# Design review: a minibinder for a NUDIX hydrolase

The surface this binder covers is one face of a helix and the loops beside it, on a NUDIX hydrolase from Alphaproteobacteria. It mixes exposed hydrophobic side chains with charged ones, and the 63-residue minibinder lays a β-sheet across it.

Target sequence, possibly one domain of the protein: MQVARQIAALPFRHEDDGTVRVLLVTSREAKRWIIPKGWPWPGCDDWLGAAHEAREEAGIIGRMAPTALGSFVYEKRRSTSIIPVRVTVYLLEVTDMLDDWPEKHERQRAWFTPAEAAQAVDVPGLKAMLQSVADLARSARL

Starting binder: MVRKRPIDENGELLDVELDPSEFDDLDVKIVEVEANGKRYDLLVAKDTEGELEVLSAKEIRKR

The predicted pose of the binder on its target:
Amino acid sequence: MQVARQIAALPFRHEDDGTVRVLLVTSREAKRWIIPKGWPWPGCDDWLGAAHEAREEAGIIGRMAPTALGSFVYEKRRSTSIIPVRVTVYLLEVTDMLDDWPEKHERQRAWFTPAEAAQAVDVPGLKAMLQSVADLARSARL
Amino acid sequence: MVRKRPIDENGELLDVELDPSEFDDLDVKIVEVEANGKRYDLLVAKDTEGELEVLSAKEIRKR
């Protein structure tokens, strides 16, 4: 089975105390905490597609990192099969939160510390990525 | 100013001018424009080459 591929934004903001917070959204049906993600957009660089998904799912905009932070694999359930999906993740420094956005009534969004976010999500690779976010933000490369 | 011709959610072609100097590098933000007698929110990004990309165009129906 070929591995399918998705793109995602990992949204963050700086706090006054020098720490960071990350933003998660709930999945539509299972209400599990995840990051904004979706399938690649034809004719669009992946990091731009990730920015689009962040606006659609979480109502957030800001400054994107065009180099991927990394990726993780999860298993997507289908009616009679399970397929592996690799998700390429791009950092998004959130500058504004919109009051109205396409999926506002289908999803919750909330700010977490990186440790809280890692505990809230189910996928091991995403947990590990969330646990390392504070170090990357201290590099001030965003 | 640069001219962009995005397509809205309903397939309608727009014709708008955007100012790249209003964007920091790698910014993704909402720009409100008027086109075809309607108002739109454009999701616009400034890419690594300094070029603007319109990622979506959504009509604003109420103020």

In the starting model, binder Leu26 and Val28 on strand 3 form backbone hydrogen bonds with target Met64 and Gly62. Strands 4 and 5 cover the target helix from Trp47 to Glu56, while binder Asp24 and Asp27 form salt bridges with target Arg63.

All structures and outcomes here are computed: a prediction of the interface decides each verdict, and nothing is measured. Each step alters the parent sequence, meaning the best design so far.

## 1. D25E and L43I

Binder Asp25, in a loop, grazes target Arg63, and Leu43 on strand 4 rests against target His52 and Arg55. With D25E and L43I, the modelled interface deteriorates sharply. No reliable pose emerges. Isoleucine branches nearer the backbone and may fit the helix poorly, though the longer acid could also be responsible.

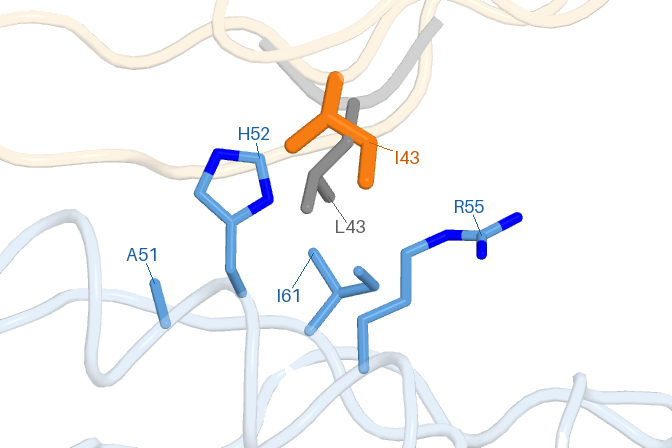
L43I beside target Ala51, His52, Arg55 and Ile61, with the old side chain gray, the new one orange and target residues blue. In every panel, a dashed line is a polar contact in that particular model; only those that persist from model to model count as bonds in the text.

## 2. D41N and E53M

D41N and E53M remove two binder acids that lightly touch target Arg55 and Leu48, respectively. The modelled interface deteriorates, and the binder's placement becomes uncertain. Losing negative charge near an arginine-bearing surface may cost more than methionine offers beside a leucine.

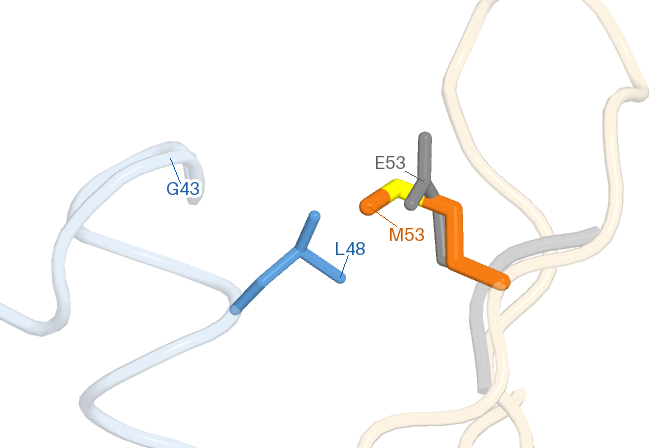
E53M with target Gly43 and Leu48.

## 3. D24Y and L43E

D24Y replaces a binder loop residue salt-bridged to target Arg63, while L43E replaces the leucine lying on target His52 and Arg55. A large deterioration of the modelled interface follows, without a dependable pose. Glutamate might seem to suit arginine, but this spot may need nonpolar packing; removing the loop's acid is another possible cost.

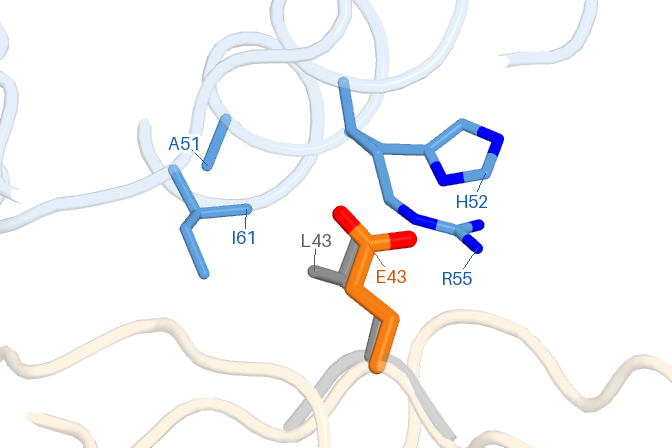
L43E near target Ala51, His52, Arg55 and Ile61.

## 4. D25Q and D47L

Binder Asp25 brushes target Arg63, and binder Asp47 sits against target Trp47. Under D25Q and D47L the modelled interface improves, so both changes enter the parent sequence. Gln25 keeps the light contact, while Leu47 reaches target Leu48 as well as Trp47. Wider hydrophobic coverage is a plausible reason, but neither change is tested alone.

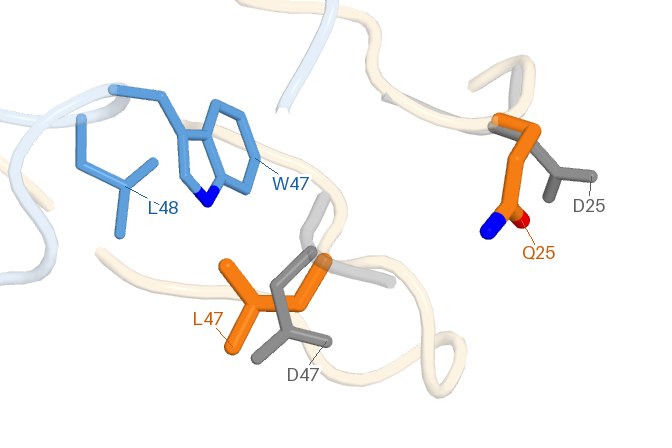
D47L and D25Q, with target Trp47 and Leu48.

## 5. V28Y and D41Q

This step combines V28Y with D41Q. Binder Val28 meets target Ala51 and pairs with the Gly62 backbone; binder Asp41 only skims target Arg55. The modelled interface deteriorates severely, leaving no trustworthy pose. Tyrosine may be too large to fit against the helix while the backbones stay paired.

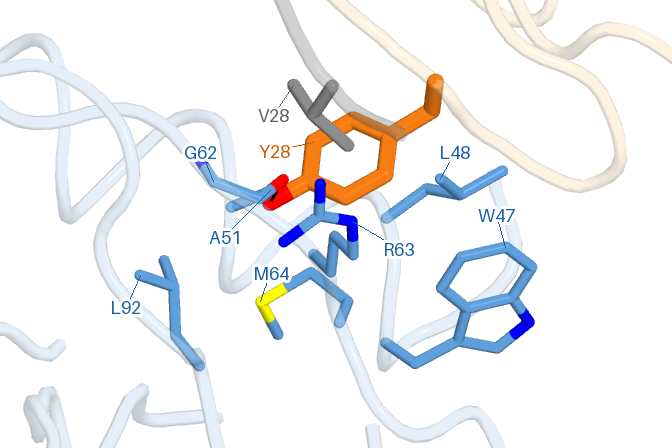
V28Y among target residues including Trp47, Leu48, Ala51, Gly62 and Met64.

## 6. L26M and I30W

Binder Leu26 contacts target Trp47 and Pro66 beside its backbone bond to Met64, and binder Ile30 lies against target Ile61 and Leu98. L26M and I30W make the modelled interface deteriorate greatly. The binder cannot be placed with confidence. Both changes remain hydrophobic, which suggests a problem of shape, perhaps the bulk of tryptophan.

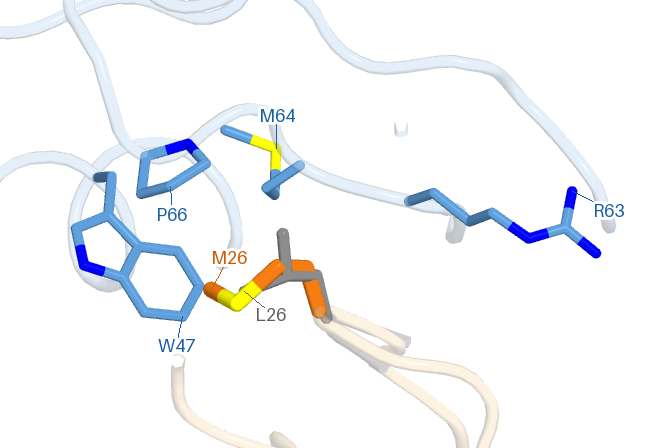
L26M with target Trp47, Arg63, Met64 and Pro66.

## 7. Q25E and S56N

Q25E puts an acid where the binder grazes target Arg63, and S56N replaces a strand 5 serine hydrogen-bonded to target Arg55. The modelled interface deteriorates markedly. Yet Asn56 keeps that bond and reaches target His52, binder Arg3 gains a salt bridge to target Asp45, and binder Lys4 bonds to the backbone of target Gly43. These contacts do not explain the loss.

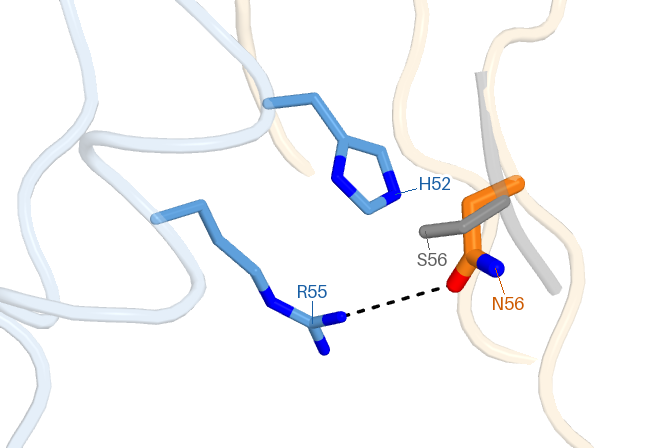
S56N beside target His52 and Arg55.

## 8. D27E and A45Q

In the parent sequence, Asp27 only brushes target Gly62 and Arg63, and binder Ala45 just reaches target Leu48. After D27E and A45Q, the modelled interface deteriorates steeply and no pose is convincing. Both side chains grow, and glutamine may crowd the sheet where it faces the helix.

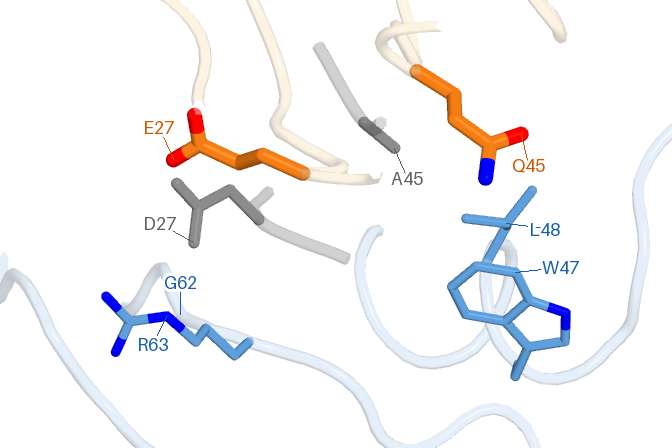
D27E and A45Q with target Trp47, Leu48, Gly62 and Arg63.

## 9. L26I and A45V

L26I reshapes the binder side chain on target Trp47 and Pro66, while A45V enlarges the one at the edge of target Leu48. The result is a large deterioration of the modelled interface, with uncertain docking. Both changes add branching next to the backbone, where space may be short.

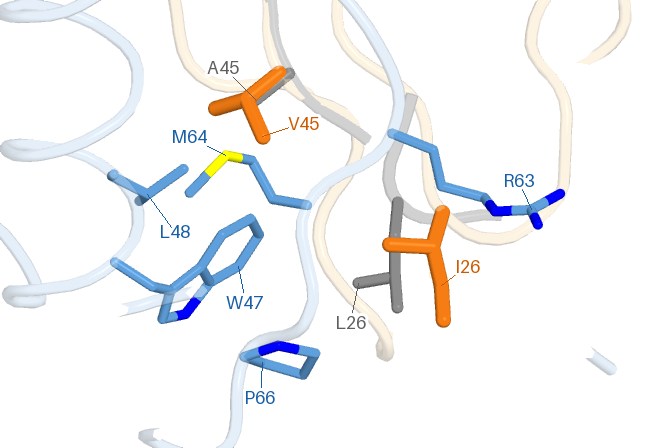
L26I and A45V laid onto the parent's pose, with target Trp47, Leu48, Arg63, Met64 and Pro66.

## 10. V28I and K38R

V28I adds a carbon to the binder residue facing target Ala51, and K38R alters one with no steady target contact. The modelled interface deteriorates heavily. Ile28 retains the backbone bond and contacts target Ala51, Gly62 and Met64, while binder Arg3 pairs with target Asp45. Since Arg38 still makes no lasting contact, crowding at position 28 is a reasonable guess, although the contacts show no obvious fault.

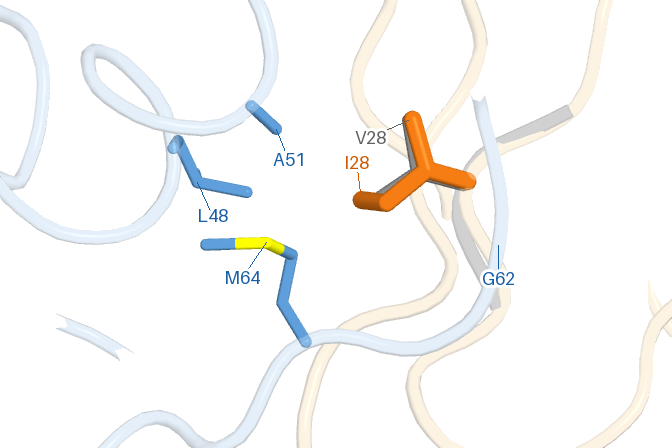
V28I with target Leu48, Ala51, Gly62 and Met64.

## 11. V28L and L55F

Binder Val28 sits on target Ala51, and binder Leu55 on strand 5 covers target Leu48. With V28L and L55F, the modelled interface deteriorates sharply and yields no reliable pose. Tyrosine, isoleucine and leucine now all hint at a size limit at position 28, though phenylalanine may contribute here.

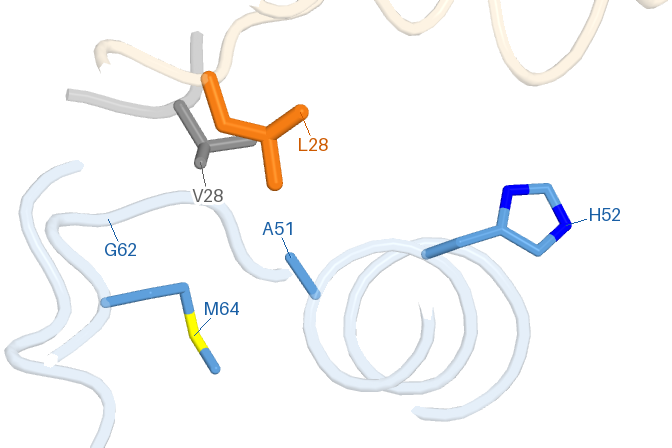
V28L near target Ala51, His52, Gly62 and Met64.

## 12. K29M and I30W

K29M and I30W alter neighbors on strand 3: Lys29 skims target Ile61, and Ile30 nestles against target Ile61 and Leu98. The modelled interface deteriorates severely, and placement is unresolved. Tryptophan has now fared badly with two different partners, suggesting that its ring overfills this patch.

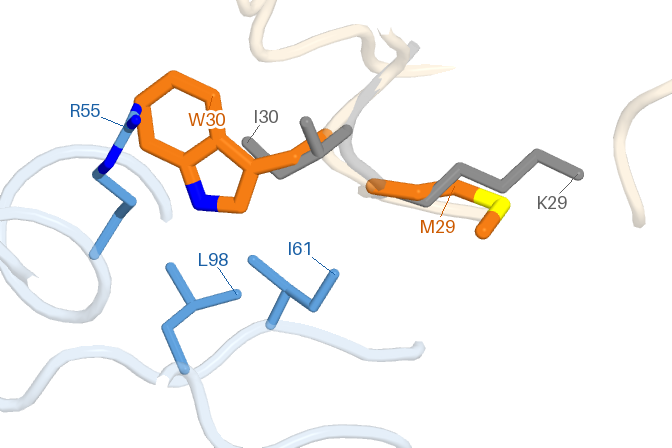
I30W and K29M laid onto the parent's pose, with target Arg55, Ile61 and Leu98.

## 13. L26G and L47P

L26G removes the binder side chain touching target Trp47 and Pro66, and L47P puts proline where leucine covers target Trp47 and Leu48. The modelled interface improves, and both changes carry forward.

Gly26 loses the side-chain packing but keeps its backbone bond to target Met64. Pro47 holds the leucine's contacts, and binder Arg3 gains a salt bridge to target Asp45. Glycine may let the strand settle more comfortably. The salt bridge is a weak explanation, since it also appears in steps 7 and 10.

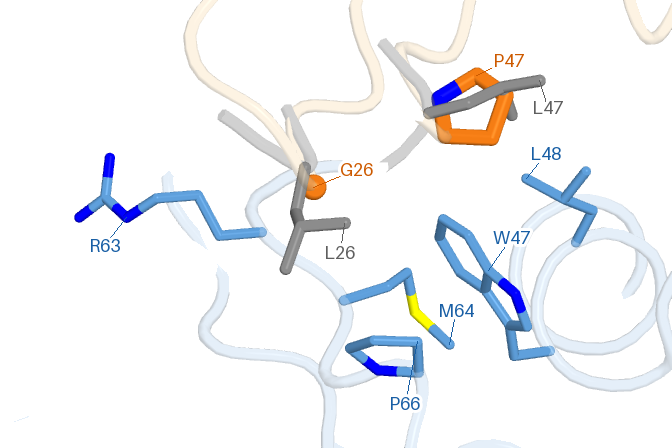
L26G and L47P with target Trp47, Leu48, Arg63, Met64 and Pro66.

## 14. I30D and A45M

Binder Ile30 now rests on target Ile61, while binder Ala45 lightly touches target Leu48. I30D and A45M bring a large deterioration of the modelled interface, with no credible pose. Placing a charge against isoleucine is probably costly, and methionine may be too long for position 45.

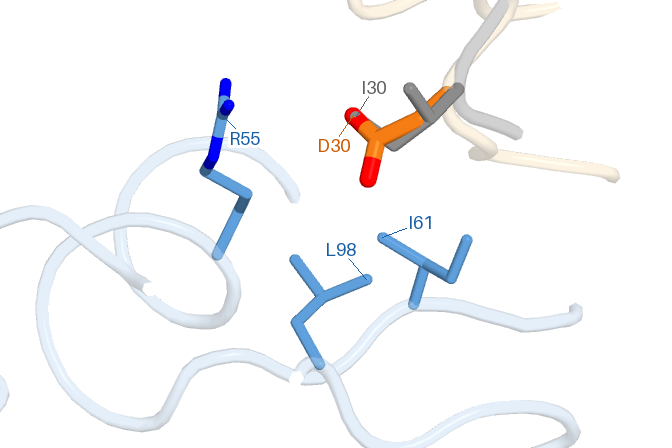
I30D laid onto the parent's pose, with target Arg55, Ile61 and Leu98.

## 15. G26D and K29Y

G26D adds an acid to the binder residue paired with the backbone of target Met64, and K29Y puts a ring where lysine grazes target Ile61. The modelled interface deteriorates greatly. No dependable pose shows whether Asp26 reaches target Arg63. A side chain here may hinder backbone pairing, but tyrosine cannot be excluded as the cause.

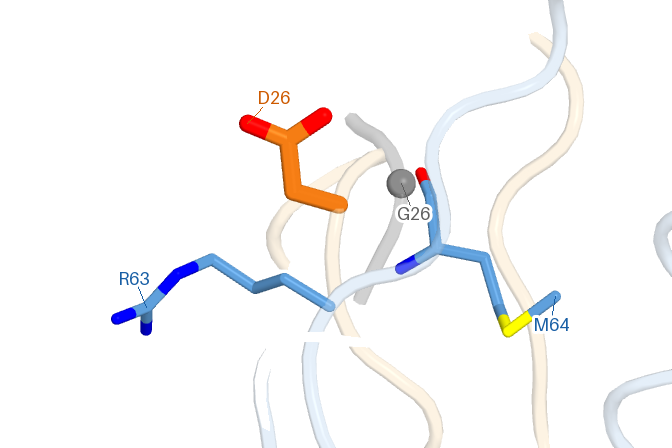
G26D laid onto the parent's pose, beside target Arg63 and Met64.

## 16. E22L and P47D

Binder Glu22 lies in a loop without steady target contact, and binder Pro47 touches target Trp47 and Leu48. With E22L and P47D, which restores the starting aspartate, the modelled interface improves greatly. Both join the parent sequence.

Asp47 contacts only target Trp47, binder Thr48 regains target Pro66, and the salt bridge from binder Arg3 disappears. Leu22 makes no lasting target contact. Removing proline may relax the end of strand 4, or Leu22 may reshape its loop. Because step 4 gains while removing this same aspartate, its value may depend on the surrounding sequence.

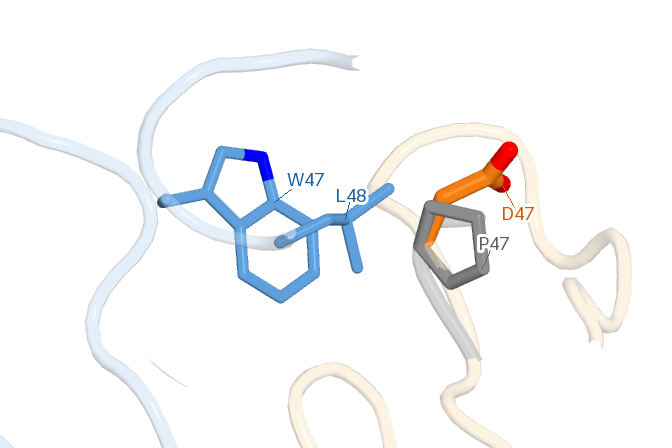
P47D beside target Trp47 and Leu48.

## 17. K29E and L43A

K29E reverses a binder charge at the fringe of target Ile61, and L43A trims the leucine on target His52 and Arg55. The modelled interface deteriorates steeply, without a settled pose. Alanine probably leaves a gap over the helix, consistent with a preference for leucine's shape in steps 1 and 3.

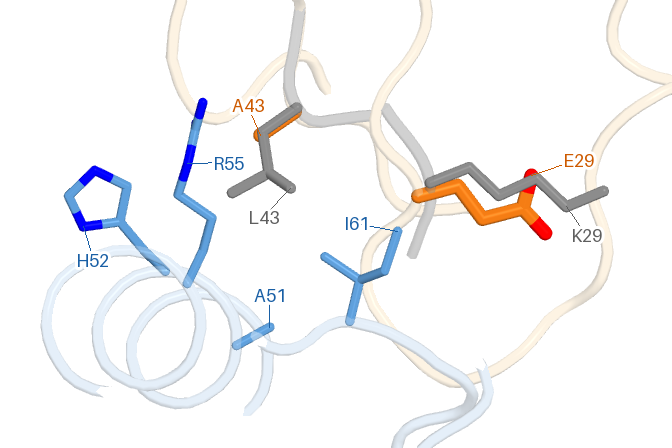
L43A and K29E with target Ala51, His52, Arg55 and Ile61.

## 18. P6F and E9D

P6F and E9D change binder loop residues that have no consistent contact with the target. The modelled interface deteriorates. Neither replacement gains such a contact, so the cause is unclear; an indirect effect on the binder's fold is possible.

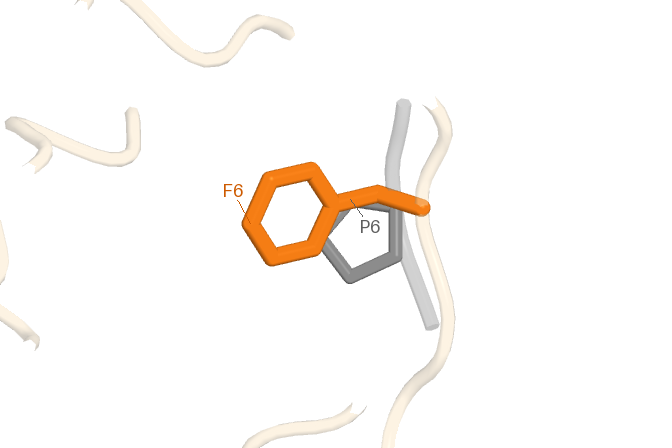
P6F, with no target residue close enough to draw.

## 19. L43V and K58L

Binder Leu43 covers target His52 and Arg55, while binder Lys58 lies along target Arg55 and Pro102 and forms a salt bridge with Glu56. Under L43V and K58L, the modelled interface deteriorates sharply and the pose is unreliable. Valine has less reach and leucine cannot form the salt bridge, so either change could be responsible.

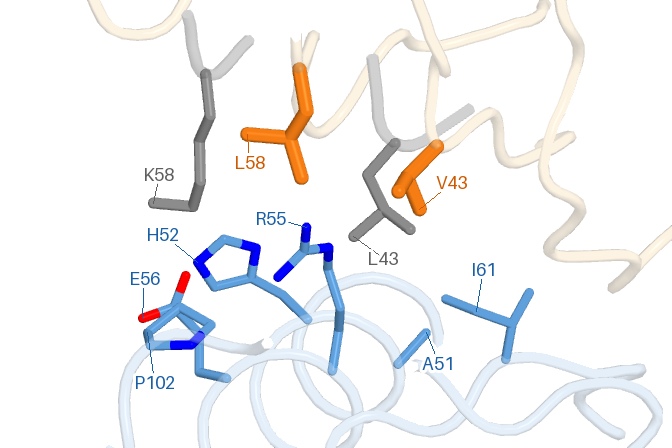
L43V and K58L with target Ala51, His52, Arg55, Glu56, Ile61 and Pro102.

## The resulting design

The best design overall comes from step 16: MVRKRPIDENGELLDVELDPSLFDQGDVKIVEVEANGKRYDLLVAKDTEGELEVLSAKEIRKR

It differs from the start by E22L, D25Q and L26G, with position 47 back at aspartate. Its modelled interface is greatly improved over the start and is predicted with confidence, although real binding is untested.

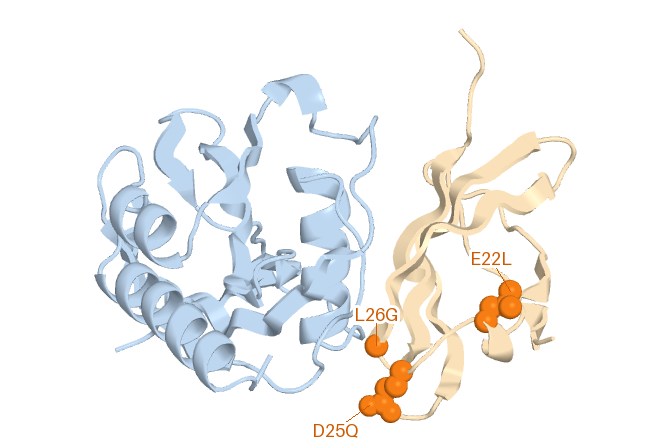
The final complex, with the target pale blue, the binder pale orange and side chains that differ from the start as orange spheres.

## What this target wants from a binder

The predictions favor a strand whose backbone, at binder positions 26 and 28, pairs with target Met64 and Gly62. The best version has glycine at 26, a compact valine at 28 against target Ala51, and an aliphatic isoleucine at 30 against target Ile61 and Leu98.

Over the helix, they favor binder Leu43 on target His52 and Arg55, with binder Leu55 and Glu53 on target Leu48 and a small alanine at binder position 45. Binder position 47 contacts target Trp47 as aspartate, leucine or proline; the best design uses aspartate, with binder Thr48 on target Pro66. Polar contacts complete the site: binder Asp27 supplies an acid for target Arg63, binder Ser56 a hydrogen bond for target Arg55, and binder Lys58 a positive charge for target Glu56.

Because changes come in pairs, these individual preferences remain inferences. The predictions argue against extra bulk at binder positions 28 and 45, tryptophan or an acid at 30, and shorter, β-branched or acidic replacements for Leu43. Even conservative swaps deserve caution in this central patch, where fit appears to matter more than added hydrophobic surface.